# Mutating a nanobody against a Rosistilla carrier domain

The target, a carrier domain-containing protein from Rosistilla (possibly just one domain of it): MTSKTRPEILSELQEILSDFQGQTYDAPIDEQTMFFQDLGFASIDAVVLGETLEEHFQTKLDFNPFLSELAAKQVKDLQVGELVDFLHRSL

The starting nanobody: QVQLQESGGGLVQAGGSLRLSCAASGRTSFIVAMGWFRQAPGKEREFVTAIELPGGSTNYADSVKGRFTISRDNAKNTAYLQMNSLKPEDTAVYYCAGGPLYLIGTERDAAYWGQGTQVTVSS

Backbone model:
Amino acid sequence: MTSKTRPEILSELQEILSDFQGQTYDAPIDEQTMFFQDLGFASIDAVVLGETLEEHFQTKLDFNPFLSELAAKQVKDLQVGELVDFLHRSL
Amino acid sequence: QVQLQESGGGLVQAGGSLRLSCAASGRTSFIVAMGWFRQAPGKEREFVTAIELPGGSTNYADSVKGRFTISRDNAKNTAYLQMNSLKPEDTAVYYCAGGPLYLIGTERDAAYWGQGTQVTVSS
């Protein structure tokens, strides 16, 4: 387990997203940014990002409980900050 | 890495029933919803139904409501589609789909696809 802070995790996530699958984004990515609505993700992009995060942090991440909680909210999106929170409690 | 394996297709007379299965194997940690799309010859693939695995919430295309029922067995990572009162218009290849979003309604909502199983309804 690393003892990374939320700002450190956000910074690393921003770097990963900056060239994610060859995409660039016009607006800054912050904790309020929505992956699907703002960054244009399809479902496969979320899977690829999850796998990329495991490679980056060199650990397996238990995404299913996290995704299941989001599913219970009945919102077809995910905020960057929610992913940062998950990473912070998992790393 | 992930495989969705469909089964249960075949030929049936109008008014008949079939039950499709879709078993997910491999790394299923990104699957919180499963469902079916179908594609008739010469037509675009269309949504049929989906189920949210944790809560069991379902969604159906209007054309199949009341005739089709989706269910799941989370212990087996398997979804089932019971198709009753089948019509010739239901003839299509049925594709299992799965993914990380609670609601599958469009092709962009699915991350994983099966190979397809043929359903043919004769008049």

The target site combines helical stretches, including Ser43 to Glu54 and Phe63 to Ala72, with loops at Gly40 to Ala42, Lys60 to Leu61 and Gln74 to Asp77. The binder reaches it with all three CDR loops.

Every structure here, and every gain, loss or tie, is computed rather than measured. Numbering is sequential along each chain, not by an antibody scheme. Each mutant alters the best binder so far, the incumbent, and is compared with it.

## Mutant 1: Y112V

Following Y112V, the complex is predicted to be far less stable. The binder's Tyr112, in CDR3, rests against the target's Val47. With valine there, no reliable binding arrangement emerges. Valine is hydrophobic but much shorter, so the ring's reach may be what matters.

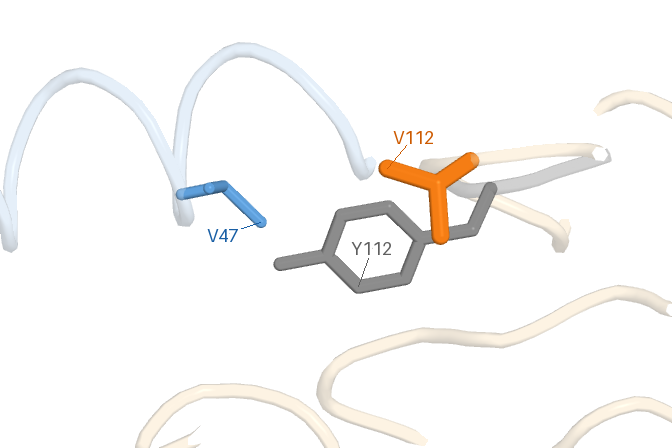
Y112V beside the target's Val47, with the old side chain in gray, the new one in orange and target residues in blue. Here and below, any dashes link polar atoms that lie close in one sampled model; the text goes by what most predictions agree on, which may be fewer bonds.

## Mutant 2: L103A

The predicted outcome of L103A is essentially no change in engagement. Leu103 in CDR3 lies against the target's Lys76, which alanine only grazes. The binder's Leu101 picks up target Asp77, while its Pro100 loses target Val47. The leucine's bulk at 103 seems dispensable, but the incumbent stays.

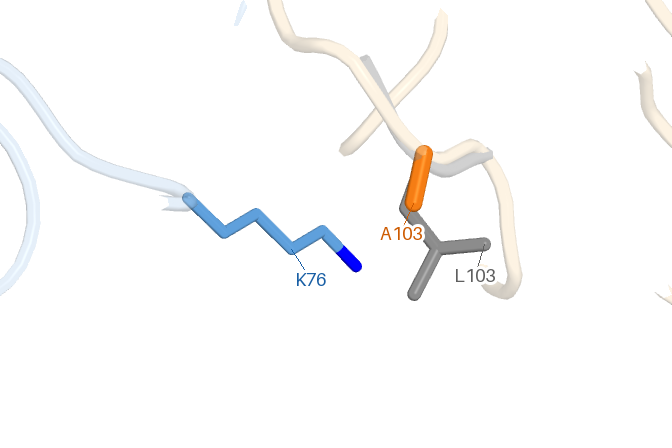
L103A next to the target's Lys76.

## Mutant 3: S29K/F30Y/S57E

Once S29K/F30Y/S57E is made, the modelled interaction is severely undermined. In the incumbent's CDR1, Ser29 has a backbone hydrogen bond with target Asn64, and Phe30 nestles against target Val47, Gly50 and Phe63. Ser57 in CDR2 just brushes target Gln74.

The mutant has no dependable placement. A tyrosine hydroxyl might be unwelcome in that nonpolar patch, but any of the three mutations could be responsible.

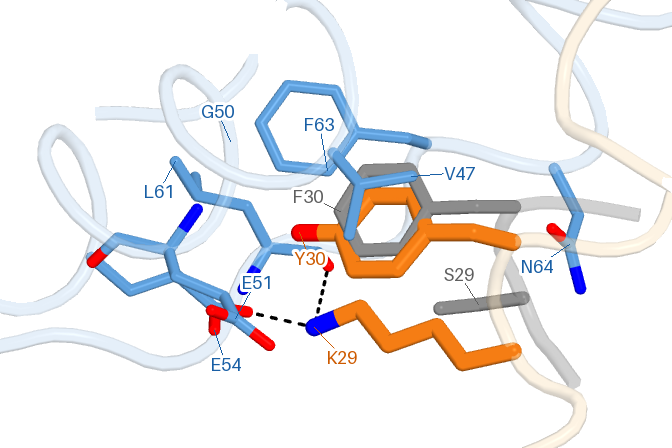
S29K and F30Y near target residues including Val47, Gly50, Phe63 and Asn64.

## Mutant 4: A111Y

A111Y versus the incumbent: much weaker predicted binding. Ala111 in CDR3 sits against the target's Ser43 and Ile44, and with tyrosine the complex cannot be modelled convincingly. The likely reason is crowding, as a space that suits a methyl group may have no room for a ring.

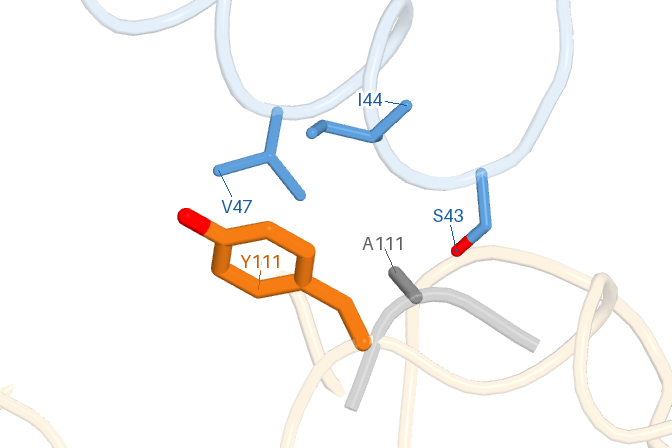
A111Y with the target's Ser43, Ile44 and Val47.

## Mutant 5: L103D

In the L103D mutant, the predicted bond with the target is weaker than in the incumbent. Aspartate trades leucine's packing against target Lys76 for a salt bridge, and the binder's Arg108 loses a backbone hydrogen bond to target Ser43.

Since alanine is tolerated here, lost bulk is an unlikely cause. The salt bridge may not repay the cost of stripping water from a carboxylate, especially with the binder's Asp109 already paired with that lysine.

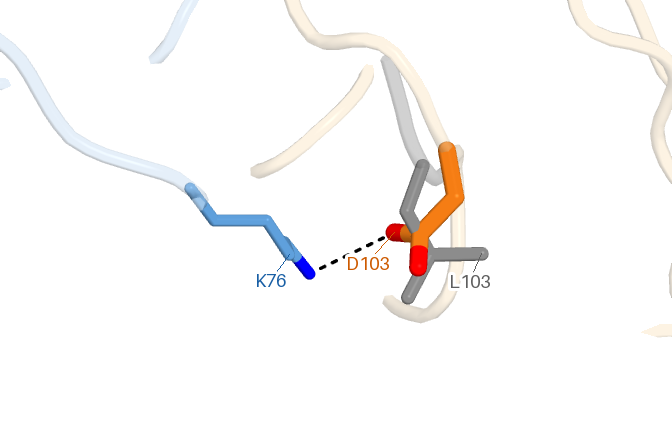
L103D beside the target's Lys76.

## Mutant 6: P54S

The P54S mutant's predicted affinity increases. Pro54 in CDR2 presses against the target's Ser68, whereas serine makes only glancing contact. Elsewhere, the binder's Glu52 gains target Ala72, its Tyr102 loses target Lys76, and its Arg27 is no longer close to the like-charged target Lys60.

Removing proline's rigid ring may let the loop settle more comfortably. P54S is carried forward in the new incumbent.

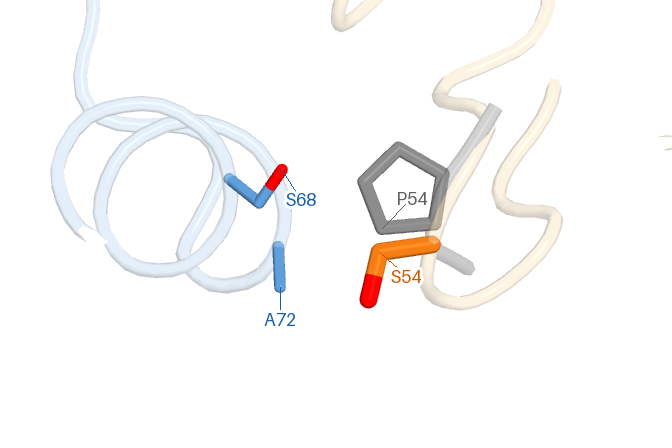
P54S near the target's Ser68 and Ala72.

## Mutant 7: F30I/L101R/Y102W

Following F30I/L101R/Y102W, the modelled complex is less stable. The incumbent's Phe30 spans target Val47, Gly50, Glu51, Phe63 and Leu67, of which isoleucine keeps only Val47.

In CDR3, Arg101 retains leucine's contact with target Phe36, adds Ser43 and hydrogen-bonds to the Lys76 backbone. Trp102 extends tyrosine's contact with target Gln74 to Ala71 and Val75, bonding to the latter's backbone. Lost CDR1 packing may outweigh these additions, though no mutation is isolated.

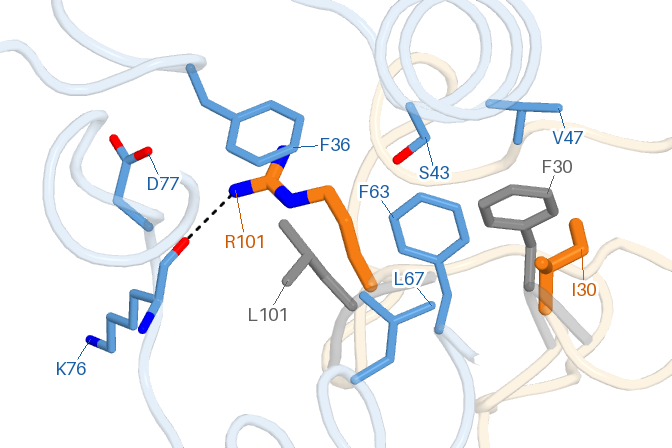
F30I and L101R among target residues including Phe36, Val47, Phe63 and Lys76.

## Mutant 8: G55R

G55R leaves predicted engagement about the same. Gly55 in CDR2 has no consistent contact with the target, while arginine leans against target Ala72. This peripheral contact apparently adds little, and the mutation is not kept here.

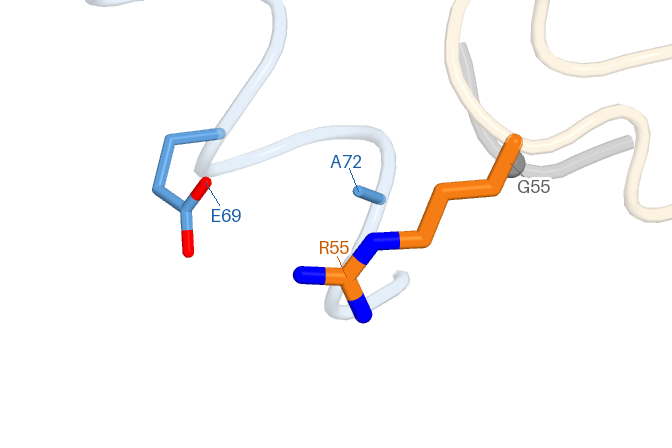
G55R with the target's Glu69 and Ala72.

## Mutant 9: E52D/Y102E/I104M

With E52D/Y102E/I104M, the predicted interaction is badly undermined. The binder's Glu52 rests against target Ala71 and Ala72, but the shorter aspartate only skims Ala71. Glu102 gives up tyrosine's contact with target Gln74 and scarcely reaches Lys76, while Met104 touches that lysine as isoleucine does. The binder's Arg27 also returns to the vicinity of target Lys60.

Swapping an aromatic ring for a charge at 102 is a plausible culprit, but its effect is not separated from the others.

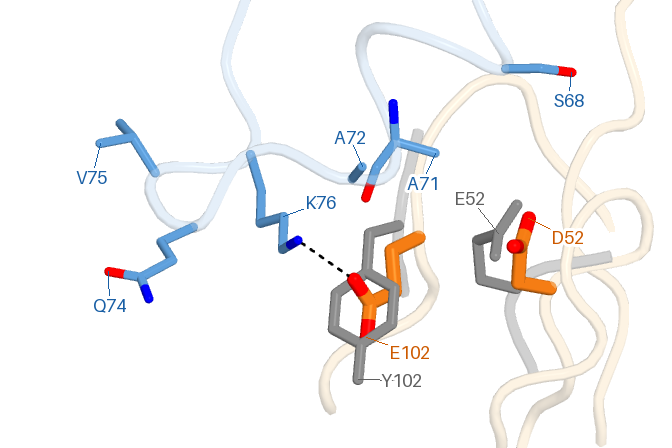
E52D and Y102E near the target's Ala71, Ala72, Gln74 and Lys76.

## Mutant 10: G55R/G105T/A110V

G55R/G105T/A110V versus the incumbent: stronger predicted binding. Arg55 lightly touches target Ala72 and Gln74. In CDR3, Thr105 hydrogen-bonds to target Lys76, where glycine has no steady contact, and Val110 brushes target Ile44 as well as the Ser43 that alanine grazes.

The binder's Arg27 and Ser29 also gain hydrogen bonds to the backbones of target Leu61 and Asn64, respectively, though its Val32 and Glu52 lose some packing. Because G55R alone is neutral, the CDR3 pair is the likelier source of the gain. All three mutations join the incumbent.

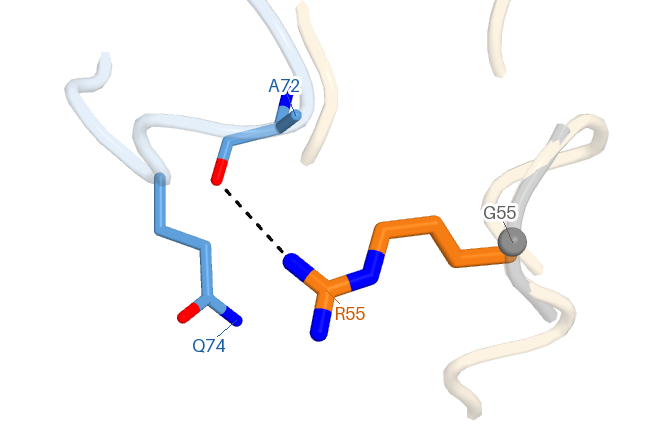
G55R beside the target's Ala72 and Gln74.

## Mutant 11: L101D

The L101D mutant is expected to hold the target far more weakly than the incumbent does. Leu101 lies against target Phe36 and Lys76. Aspartate forms a salt bridge with the lysine but abandons the phenylalanine, and the hydrogen bond from the binder's Thr105 disappears. As at 103, an added acid seems a poor substitute for a nonpolar side chain.

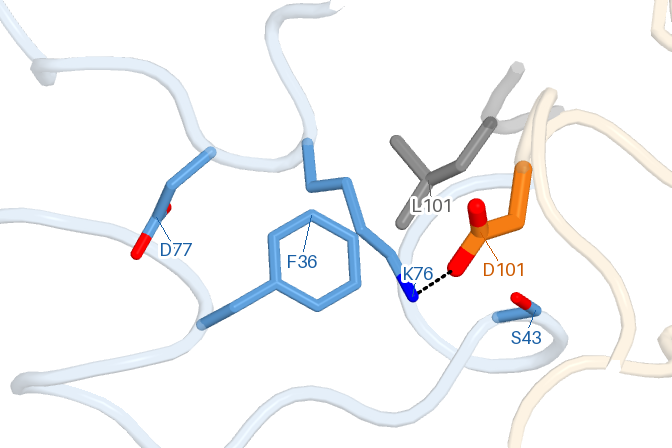
L101D with the target's Phe36, Ser43, Lys76 and Asp77.

## Mutant 12: V110I

Predicted affinity decreases with V110I. Valine and isoleucine at this CDR3 position both make only light contact with target Ser43 and Ile44, so the contacts do not explain the loss.

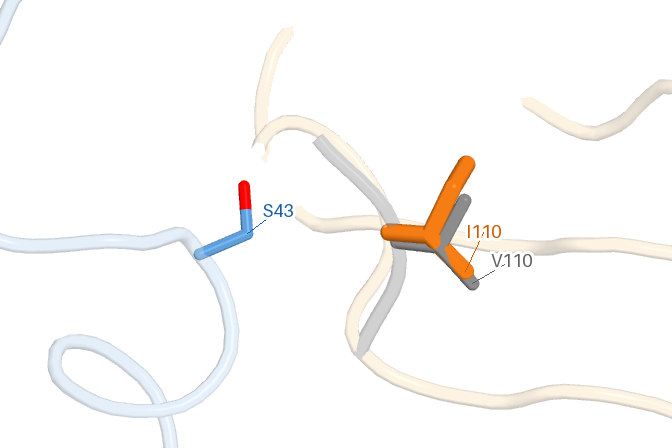
V110I next to the target's Ser43.

## Mutant 13: V32I/E52S/R55G

Following V32I/E52S/R55G, the complex is predicted to be about equally stable. Ile32 in CDR1 keeps valine's contact with target Leu67, while Ser52 and Gly55 give up their predecessors' contacts around target Ala71 to Gln74.

The binder's Phe30 and Leu53 gain packing against target Leu67 and Ser68, respectively, perhaps offsetting lost hydrogen bonds to target Asn64 and Gln74. Neither Glu52 nor Arg55 looks essential. The incumbent stands.

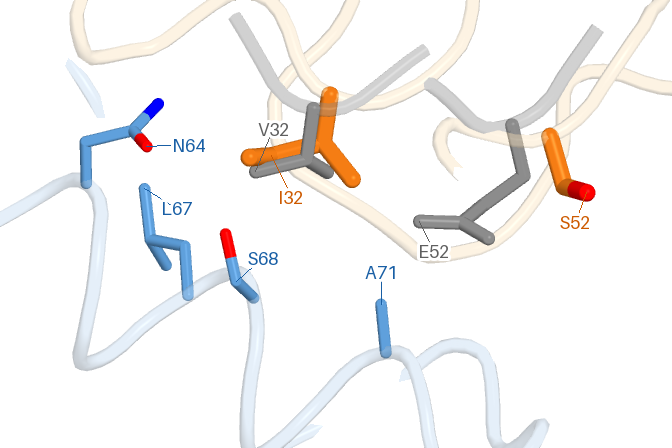
V32I and E52S near the target's Asn64, Leu67, Ser68 and Ala71.

## Mutant 14: S54I/R55G/Y102F

The predicted outcome of S54I/R55G/Y102F is a large loss of engagement. Ile54, like serine, hardly meets target Ser68, and Gly55 drops arginine's faint contacts. Phe102 preserves tyrosine's packing against target Ala71, Gln74, Val75 and Lys76, but not its hydrogen bond to the Gln74 backbone. The binder's Leu101 and Thr105 also lose Lys76.

Glycine at 55 is tolerated in mutant 13, so suspicion falls on the missing hydroxyl at 102, the bulkier residue at 54, or both.

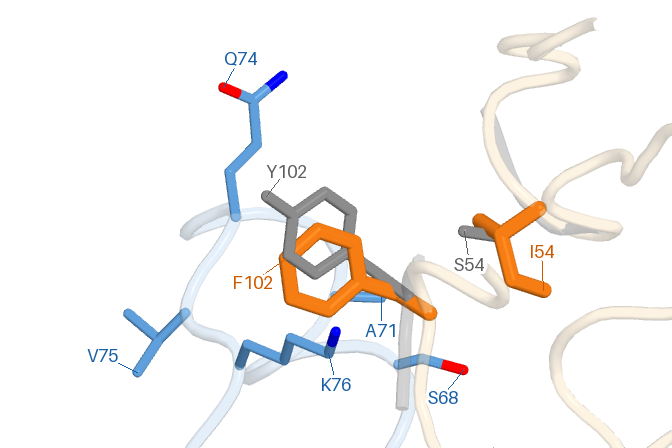
S54I and Y102F with target residues including Ser68, Ala71 and Gln74.

## Mutant 15: R27H/S29Q/A111H

Once R27H/S29Q/A111H is made, the modelled interaction is greatly weakened, and no trustworthy arrangement is found. In the incumbent, Arg27 in CDR1 forms a salt bridge with target Glu54 and bonds to the Leu61 backbone, Ser29 bonds with target Asn64, and Ala111 abuts target Ser43 and Ile44. A ring at 111 echoes A111Y and could be enough to explain this, though the CDR1 mutations may contribute.

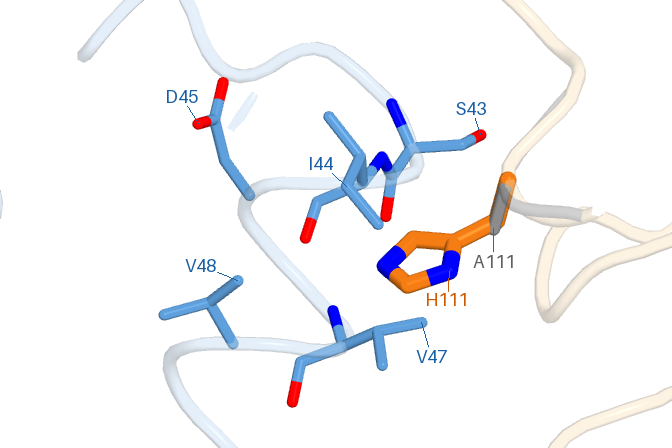
A111H laid onto the incumbent's pose, near target residues including Ser43, Ile44 and Val47.

## Mutant 16: Y112M

Y112M versus the incumbent: weaker predicted binding. Methionine only grazes the target's Val47, where tyrosine sits firmly. Taken with Y112V, this suggests that hydrophobicity alone is insufficient and that the broad ring fits best.

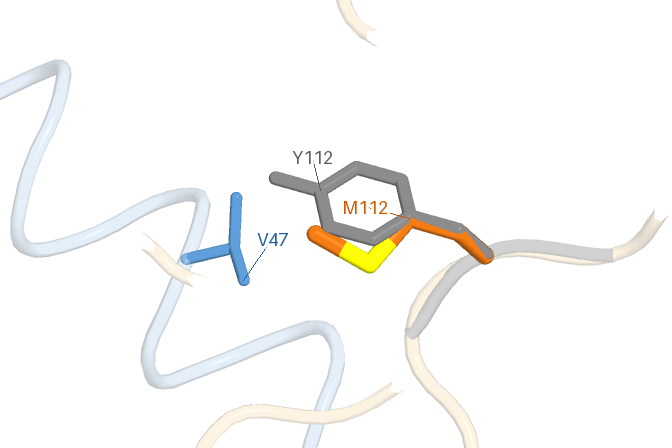
Y112M beside the target's Val47.

## Mutant 17: R27W/R55F/L103W

In the R27W/R55F/L103W mutant, the predicted bond with the target is weaker than in the incumbent. Phe55 settles against target Ala71 and Ala72, and Trp103 reaches target Phe36 as well as Lys76. However, Trp27 has no lasting target contact, forfeiting arginine's salt bridge and hydrogen bond, and the binder's Tyr102 loses its bond to target Gln74. Extra aromatic packing seems not to replace these polar links, though the blame cannot be assigned to one mutation.

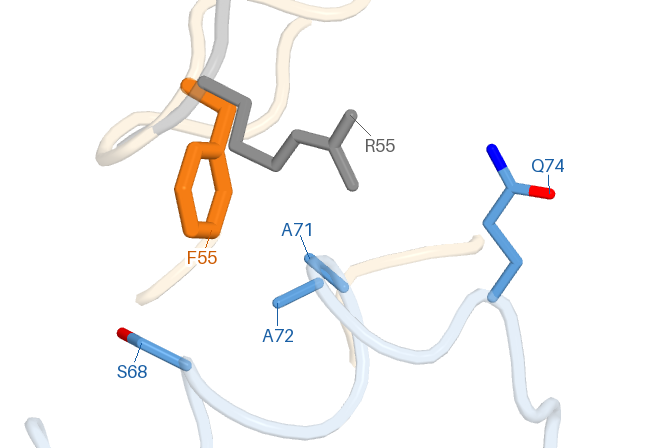
R55F near the target's Ser68, Ala71, Ala72 and Gln74.

## What this target wants

The best design is mutant 10, carrying P54S/G55R/G105T/A110V. It has a confidently modelled interface and is predicted to bind far better than the starting nanobody.

Its sequence: QVQLQESGGGLVQAGGSLRLSCAASGRTSFIVAMGWFRQAPGKEREFVTAIELSRGSTNYADSVKGRFTISRDNAKNTAYLQMNSLKPEDTAVYYCAGGPLYLITTERDVAYWGQGTQVTVSS

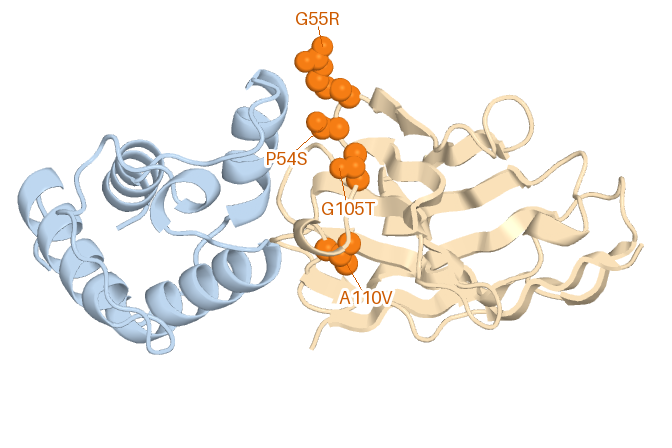
The whole final complex, with the target in pale blue, the binder in pale orange and side chains that differ from the start as orange spheres.

The predictions favor a CDR3 with tyrosine at 112 against target Val47, a small residue at 111 against target Ser43 and Ile44, and leucine at 101 against target Phe36. The binder's Arg108 and Asp109 also bond to the target around Ser43 and Lys76, but are never mutated. In CDR2, serine is preferred to proline at 54, while 52 and 55 look more forgiving.

Evidence from combined mutations is less certain. It supports Arg27 opposite target Glu54, Phe30 on the patch around target Val47 and Phe63, Tyr102 along the target's Gln74 loop, and Thr105 together with Val110.

The predictions argue against rings at binder position 111, valine or methionine at 112, isoleucine at 110, and aspartate at 101 or 103. Those acids do form salt bridges with target Lys76, yet the modelled complex is worse for them: a new contact has to be weighed against what it displaces.